# Substitutions in a nanobody against a DUF1330 protein

The starting design is a 125-residue nanobody (VHH) modelled against a DUF1330 domain-containing protein from unclassified Paracoccaceae. All structures and effects described here come from computation, and none from experiment.

Target sequence: MRGVLMKKAYGIVVYESILDEAKLEAYVELAPKAFDKYGAKFLTRGYPSVLKENARNERTVVVEFPSVEQAEAFYESDEYQLALEALGDGAVRSYKICEAF

Starting nanobody: QVQLVESGGGSVQAGGSLRLSCAASGSTSSIEAYGWFRQAPGKEREGVAALDVLNGSTYYANSVKGRFTVSLDNAKNTVYLQMNSLKPEDTALYYCAAVLYLNGDLLSPSTYKYWGQGTQVTVSA

Co-folded model of the target and the binder:
């Protein structure tokens, strides 16, 4: 029954800068609908408690999805893409999807 | 896309207690802070108590420290304000507020984007 178990996946979002707070606000109002639809579970969200090496004191988010396929489908969804359009150039961030062990 | 509905207000004699509730609906999993505010006639809206959802910290105005307690029931998406040892100067319209992206002072009204319509608290001498 190994084919029934899906490995979880993590969306890992590291903010580098926030350039336009109005655009970020628009994103924040739209994005929850997409996260809810795709089974997202926030594991951490906010500013780091501890900074090491070259880390920036900027928001970091780890979101768990049921699978890498769901994590990618979330990112490419119409709902999330509308949120990303609203964000526009309002923030600089990296977004990675990593599969769990 | 957050809706907030306060309840639990009423009239009480000085020294009494009330518990306010604020039921949140909509994008509640994304809420990063709740605040309780109050406004008496002719006065500015002022922060009373707040809860940072991300780290669990609570904040209180000096005038209510030791008397008021804010708490959150995550399962019910409901924030409470327990108000003990009430005084006539606590008489006001009490508002619940929430924000999806916490940036700023938790006792400042400008930090919050979503507001309830308020519940009246009246404390008789």
């Amino acid at each position: 029954m190994r084919g029934v178990l899906m490995k979880k996946a993590y969306g890992i979002v590291v903010y580098e800068s926030i350039l336009d707070e109005a655009k970020l606000e628009a994103y924040v109002e739209l994005a929850p609908k997409a996260f809810d639809k795709y089974g997202a579970k926030f594991l951490t969200r906010g500013y780091p408690s501890v900074l090491k090496e070259n880390a920036r004191n900027e928001r970091t988010v780890v979101v768990e999805f049921p699978s890498v396929e769901q994590a990618e489908a979330f990112y490419e969804s119409d709902e999330y893409q509308l949120a990303l359009e609203a964000l526009g150039d309002g923030a600089v961030r990296s977004y990675k999807i990593c599969e769990a062990f | 896309q957050v809706q907030l509905v306060e309840s639990g207000g009423g009239s009480v004699q000085a020294g009494g207690s009330l518990r306010l509730s604020c039921a949140a609906s909509g994008s509640t999993s994304s809420i990063e802070a709740y605040g309780w505010f109050r406004q008496a006639p002719g006065k500015e809206r002022e922060g009373v108590a707040a809860l940072d959802v991300l780290n669990g910290s609570t904040y209180y105005a000096n005038s209510v420290k030791g008397r008021f307690t804010v708490s959150l029931d995550n399962a019910k998406n409901t924030v409470y304000l327990q108000m003990n040892s009430l005084k006539p100067e606590d008489t006001a319209l009490y508002y619940c507020a929430a924000v999806l992206y916490l940036n700023g002072d938790l006792l400042s009204p400008s930090t919050y984007k979503y507001w309830g319509q308020g519940t009246q608290v009246t404390v008789s001498a």

Residues are numbered sequentially along each chain, not by an antibody scheme. The nanobody sits against a helical stretch of the target and a neighbouring strand. In CDR1, S27 and S30 rest on target P32, and E32 forms salt bridges with target R45 and R59. L54 in CDR2 also lies against R45. In CDR3, L100 touches target V28, Y101 nestles among target I18, L24, V28 and R59, K113 leans on target E25, and Y114 hydrogen-bonds to target E29.

Every substitution is in the nanobody. Each candidate is built from and compared with the template, meaning the best design so far.

## L54Y

With L54Y in CDR2, predicted affinity falls. Leucine lies against target R45, whereas the tyrosine candidate cannot be placed with confidence. The larger ring may fit poorly beside the strand. The template is unchanged.

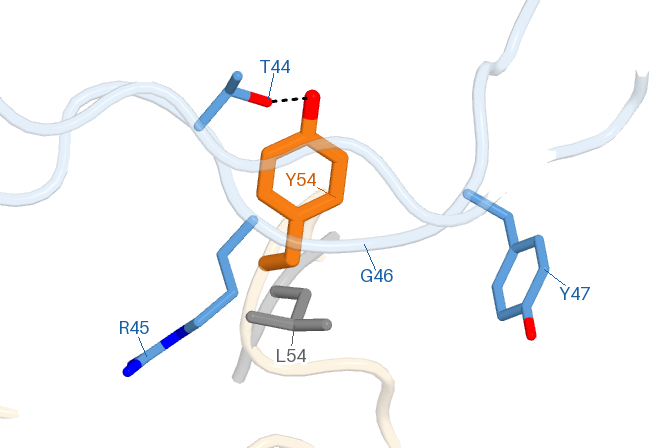
L54Y near target T44, R45, G46 and Y47, with the old side chain gray, the new one orange and target residues blue. In every panel, a dashed line is a polar contact in that particular model; some don't hold up in repeat predictions, and the text doesn't count them.

## Y101Q

Y101Q in CDR3 is predicted to diminish binding and is set aside. Glutamine lacks the broad ring that covers target I18, L24, V28 and R59, which may matter on this largely hydrophobic patch. No reliable pose emerges.

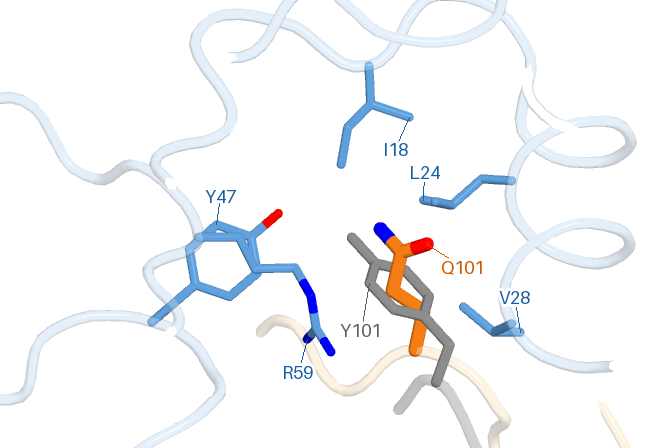
Y101Q with target I18, L24, V28, Y47 and R59.

## Y34L and D105P

Pairing Y34L in CDR1 with D105P in CDR3 leaves predicted binding about the same. Neither original residue touches the target consistently, and the candidate's placement is uncertain. Neither substitution is kept.

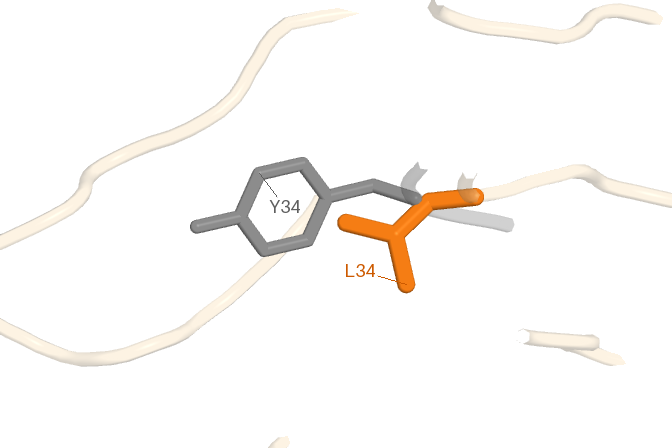
Y34L, with no target residue near enough to draw.

## N55D

The modelled interaction gets stronger with N55D in CDR2. Neither asparagine nor aspartate makes a steady contact here, but nanobody Y101 gains a hydrogen bond to target E21 and packing against E25. The effect appears indirect, and the contacts do not reveal its cause. This candidate becomes the template.

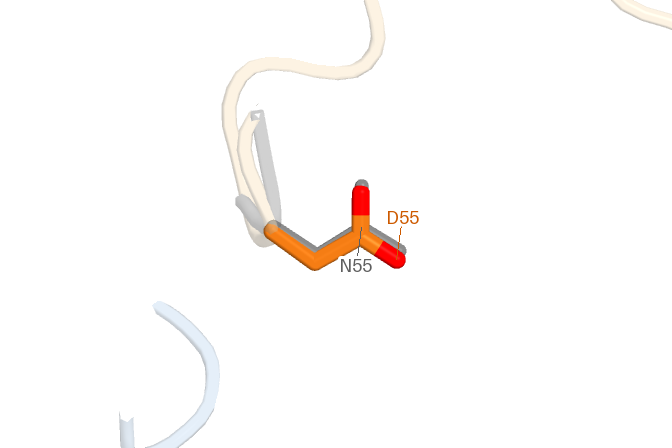
N55D, with the old nanobody laid onto the new pose and no target residue close enough to show.

## L54H

Under L54H, predicted affinity falls sharply. In the current template, leucine lies along target G46 and Y47 and makes a backbone-to-backbone hydrogen bond with Y47. Histidine's polar ring may disturb that close approach, though no trustworthy pose is available to show it. Leucine stays.

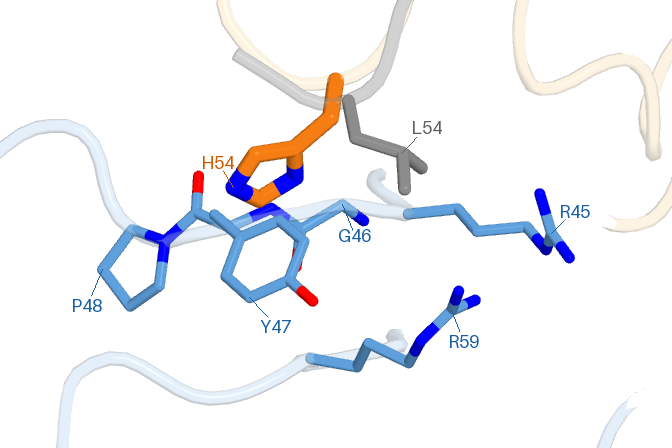
L54H laid onto the earlier design's pose, beside target R45, G46, Y47, P48 and R59.

## S30M and L100Y

Together, S30M in CDR1 and L100Y in CDR3 are predicted to boost binding greatly. Where serine touches only target P32, methionine reaches V28, A31, P32, F35, F42 and R45, and its backbone hydrogen-bonds to R45. Its flexible, nonpolar chain plausibly fills the space between helix and strand. Tyrosine keeps leucine's current contact with target E29 and adds P32. The shares of the gain cannot be separated, and both substitutions enter the template.

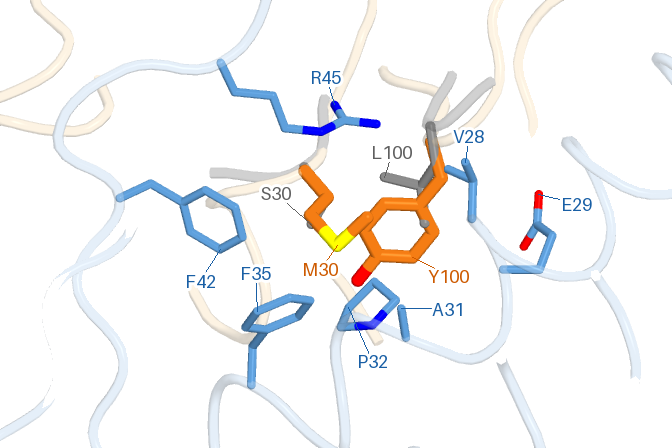
S30M and L100Y among target V28, E29, A31, P32, F35, F42 and R45.

## S29M and Y101S

Predicted binding is much weaker with S29M in CDR1 and Y101S in CDR3. Methionine extends serine's contact with target F42 to F35 and D36, and adds a backbone hydrogen bond to R45. Serine at 101, however, loses tyrosine's bond to target E21 and its packing on L24, E25 and V28. That loss probably outweighs the new contacts, and the pair is dropped.

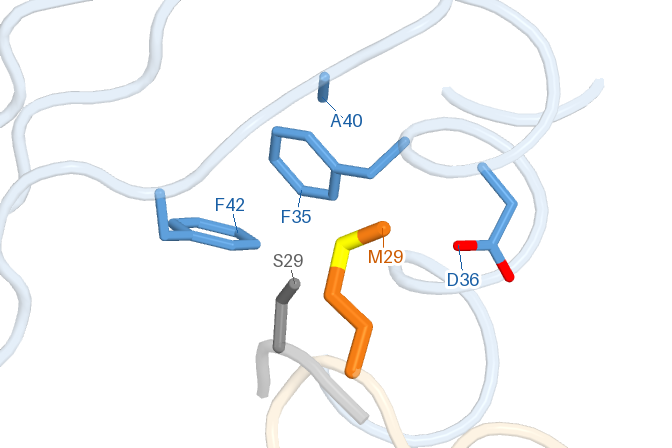
S29M beside target F35, D36, A40 and F42.

## S29R and D55N

Combining S29R with the reversion D55N makes the modelled interaction far weaker. Arginine retains the contact with target F42, forms a salt bridge with D36 and hydrogen-bonds to the A40 backbone. Meanwhile, residue 55 loses its faint touch on target Y47, nanobody L54 loses its hold on G46 and Y47, and nanobody M30 no longer packs against R45. Undoing the earlier gain at 55 may contribute, but either substitution could be responsible. The template stands.

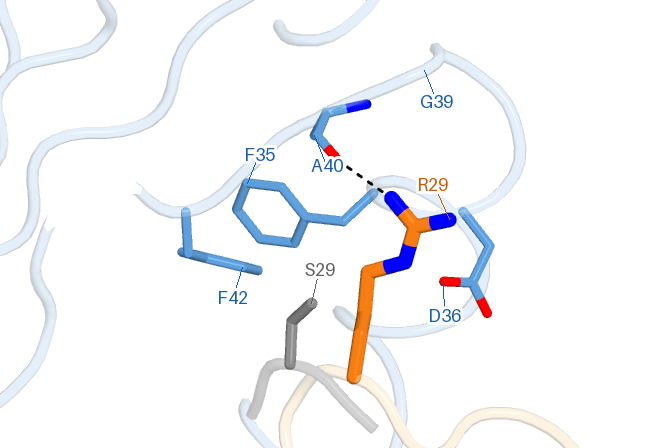
S29R with target F35, D36, G39, A40 and F42.

## S27T, L54F and Y100R

Predicted affinity falls steeply when S27T, L54F and Y100R are combined. Threonine gives up serine's hydrogen bond to target D36 and only grazes the helix. Phenylalanine spreads over target R45, G46, Y47 and R59 but lacks the backbone bond to Y47. Arginine keeps tyrosine's packing and adds V28 and a salt bridge with E29 on the target. The lost hydrogen bonds may matter more than these additions. None of the substitutions is retained.

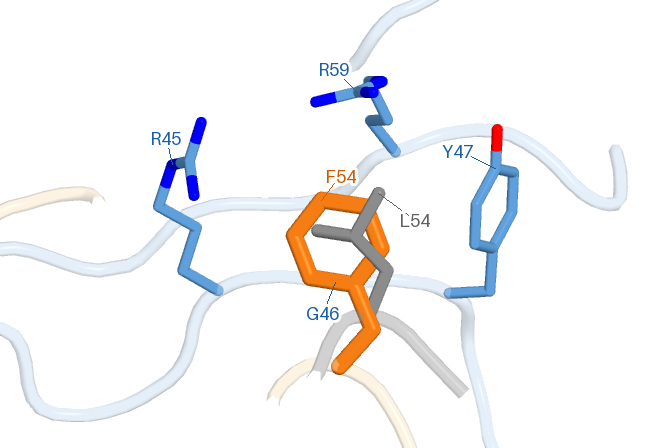
L54F against target R45, G46, Y47 and R59.

## G26S, S27D and Y114H

G26S and S27D in CDR1, with Y114H in CDR3, are predicted to diminish binding. Residue 26 remains at the fringe, and histidine turns a marginal contact with target E29 into a hydrogen bond. Aspartate at 27 touches target K33 and bonds to D36 through its backbone, but brings a negative charge close to that acidic residue. Repulsion is a plausible cost, as is nanobody L54 slipping off target G46 and Y47. The template is kept.

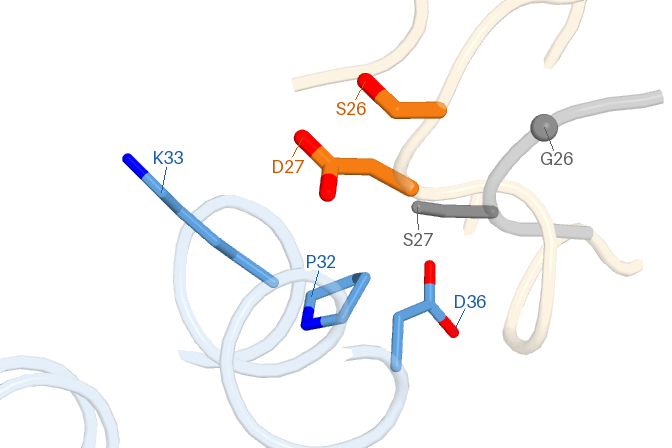
S27D and G26S near target P32, K33 and D36.

## Y100F

Y100F makes predicted binding weaker. Both rings lie against target E29 and P32, so the contacts do not explain the difference. The hydroxyl, the only group removed, may suit the polar surroundings of E29. Tyrosine stays.

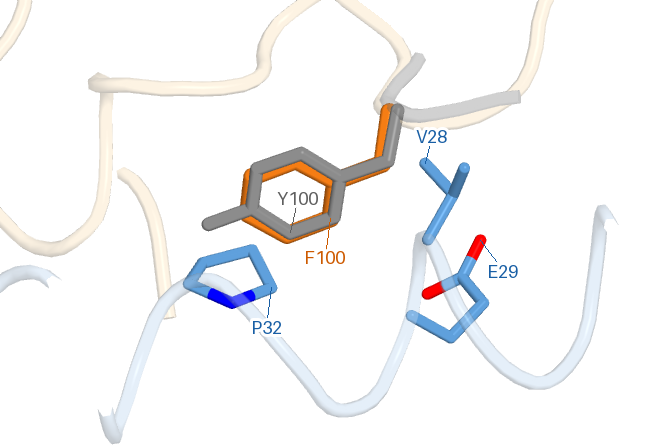
Y100F beside target V28, E29 and P32.

## M30D, E32W and L54I

The modelled interaction gets much weaker with M30D, E32W and L54I, and the pose becomes uncertain. Aspartate puts a charge where methionine meets hydrophobic target residues such as F35 and F42. Tryptophan cannot reproduce glutamate's salt bridges with target R45 and R59, and isoleucine adds branching near the backbone bond to Y47. Any of these could contribute, and all are discarded.

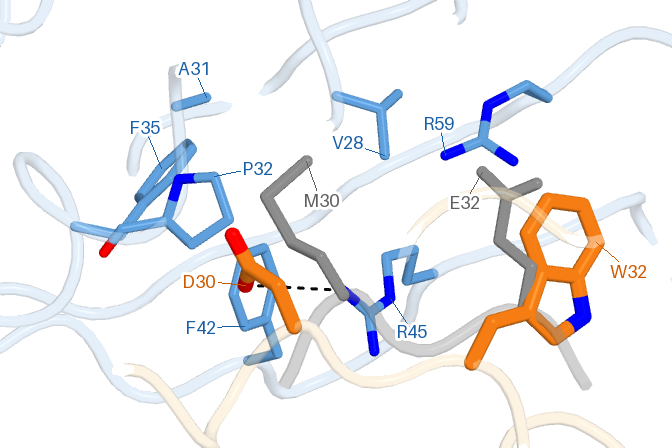
M30D and E32W with target V28, A31, P32, F35, F42, R45 and R59.

## E32N and L54P

E32N with L54P brings a large fall in predicted affinity. Neutral asparagine hydrogen-bonds to target R45 but forfeits the salt bridges with R45 and R59. Proline, which has no backbone NH to donate, loses the packing on target G46 and Y47 and the bond to Y47, and only brushes R45. Both losses probably count, and the template is unchanged.

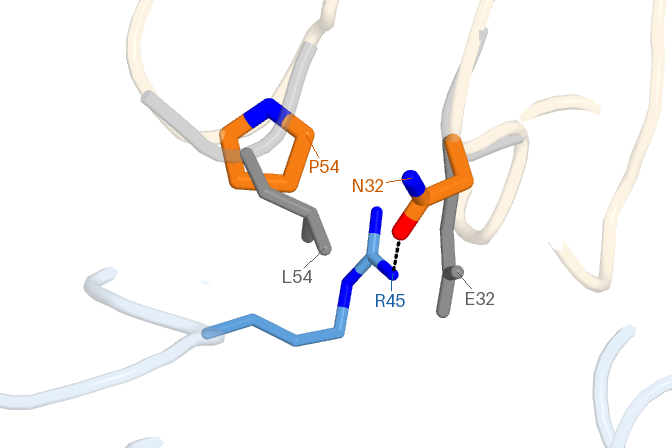
L54P and E32N near target R45, with the old nanobody laid onto the new pose.

## S27K

On its own, S27K is predicted to diminish binding severely. Serine's hydrogen bond to target D36 disappears, and lysine lies against P32 and K33 without pairing with the aspartate. Sitting next to another positive side chain may add to the cost. The substitution is not kept.

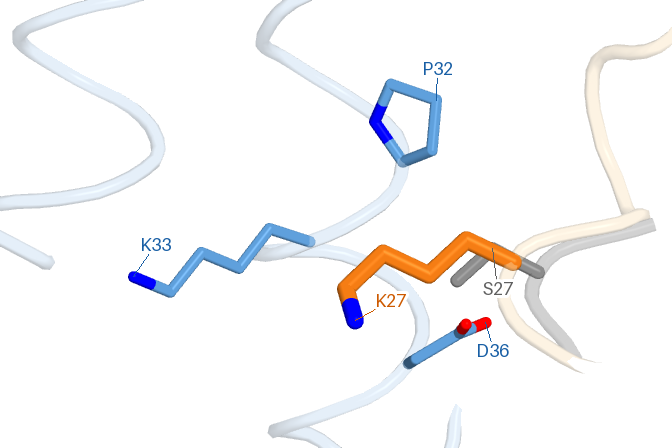
S27K with target P32, K33 and D36.

## M30Y and Y101R

With M30Y and Y101R, predicted binding is weaker. Tyrosine at 30 keeps target P32, F35 and F42 and the backbone bond to R45, but loses methionine's packing on V28, A31 and R45. Arginine at 101 still touches target L24 and V28 and forms salt bridges with E21 and E25. These solvent-accessible charge pairs may not repay the lost packing. Neither substitution carries forward.

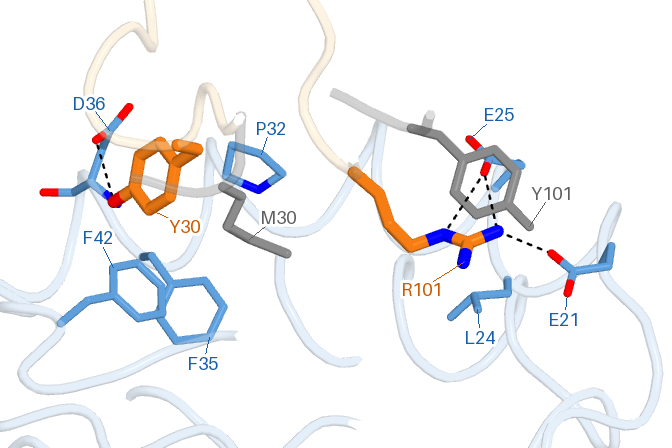
M30Y and Y101R among target E21, L24, E25, P32, F35, D36 and F42.

## Y101V

Y101V makes the modelled interaction far weaker. Valine touches target L24 and R59 but loses E25, V28 and the hydrogen bond to E21. Across the interface, nanobody S27 and S29 also let go of target D36 and F42, respectively. A small hydrophobic side chain seems unable to anchor CDR3, so tyrosine stays.

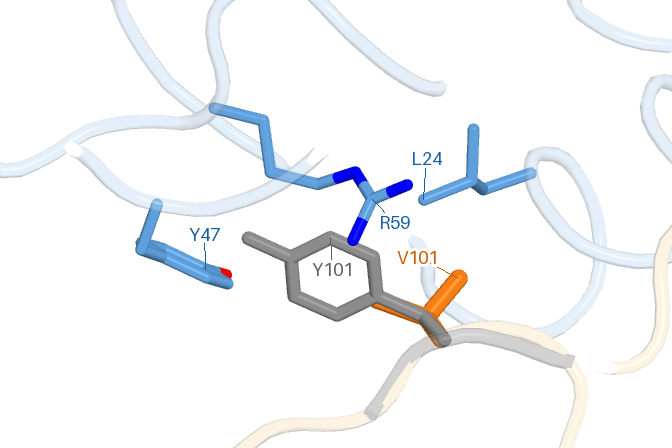
Y101V near target L24, Y47 and R59, with the old nanobody laid onto the new pose.

## S27F, D52N and L54T

Predicted affinity rises with S27F, D52N and L54T. Phenylalanine trades serine's hydrogen bond to target D36 for broad packing on P32, F35, D36, A40 and F42. Residue 52 has no steady contact before or after, and threonine keeps target G46 while giving up Y47.

Nanobody S29 gains target K41 and a hydrogen bond to the F42 backbone, and nanobody Y100 gains a backbone bond to target R45. Nanobody M30 withdraws from target V28, A31 and F35. The new ring on a mostly nonpolar patch is a plausible source of the gain, but its effect is not isolated. This candidate becomes the template.

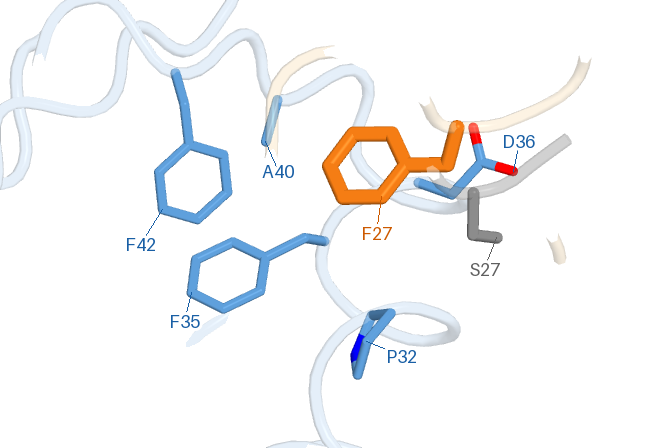
S27F against target P32, F35, D36, A40 and F42.

## Y100G and Y101F

Predicted binding is much weaker with Y100G and Y101F, and no dependable pose is found. Glycine removes the ring resting on target P32 and may loosen CDR3, while phenylalanine lacks the hydroxyl to bond with target E21. The template is retained.

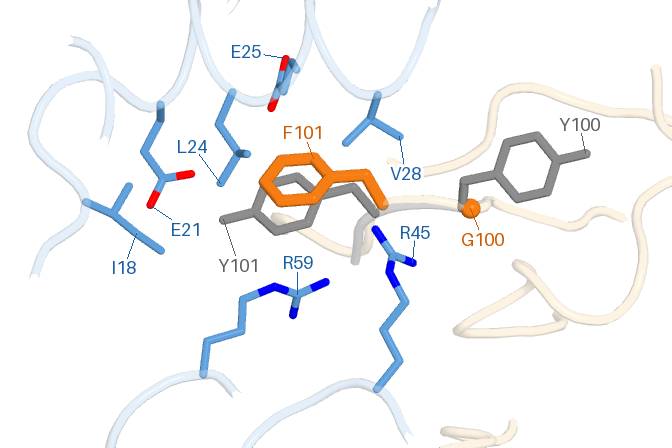
Y101F and Y100G laid onto the earlier design's pose, with target I18, E21, L24, E25, V28, R45 and R59.

## The final design and what the target favors

The best design carries S27F, S30M, D52N, L54T, N55D and L100Y. Its predicted binding is far stronger than that of the starting nanobody, and its interface is modelled with confidence.

Final nanobody: QVQLVESGGGSVQAGGSLRLSCAASGFTSMIEAYGWFRQAPGKEREGVAALNVTDGSTYYANSVKGRFTVSLDNAKNTVYLQMNSLKPEDTALYYCAAVYYLNGDLLSPSTYKYWGQGTQVTVSA

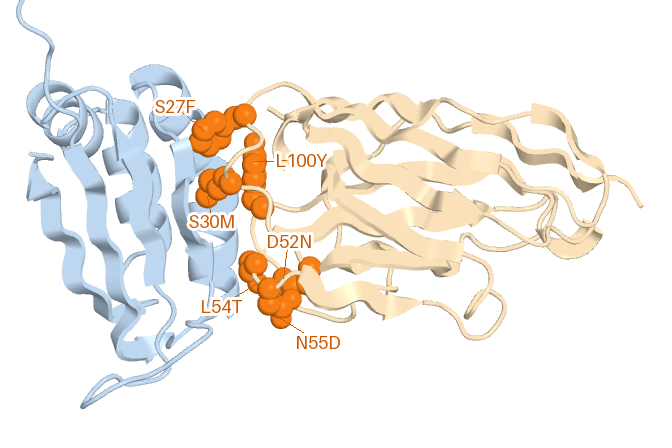
The final complex, with the target pale blue, the nanobody pale orange and side chains that differ from the start as orange spheres.

The predictions favor hydrophobic cover over target P32, F35 and F42, supplied by nanobody F27 and M30, with a small S29 bonding to the strand's backbone. They favor tyrosine at nanobody position 100, resting on target P32, and at 101, where a ring covers target L24 and V28 and a hydroxyl can reach E21. Nanobody E32 supplies the acidic partner for target R45 and R59, although its contribution is never tested alone. In CDR2, leucine or threonine at 54 is accommodated beside target G46, and aspartate is preferred to asparagine at 55 despite making little direct contact.

The predictions argue against rings at nanobody position 54, charges at 27 and small side chains at 101. They also discourage trading packing for charge: every candidate that adds a salt bridge to the target's acidic helix has weaker predicted binding, though each carries other substitutions too.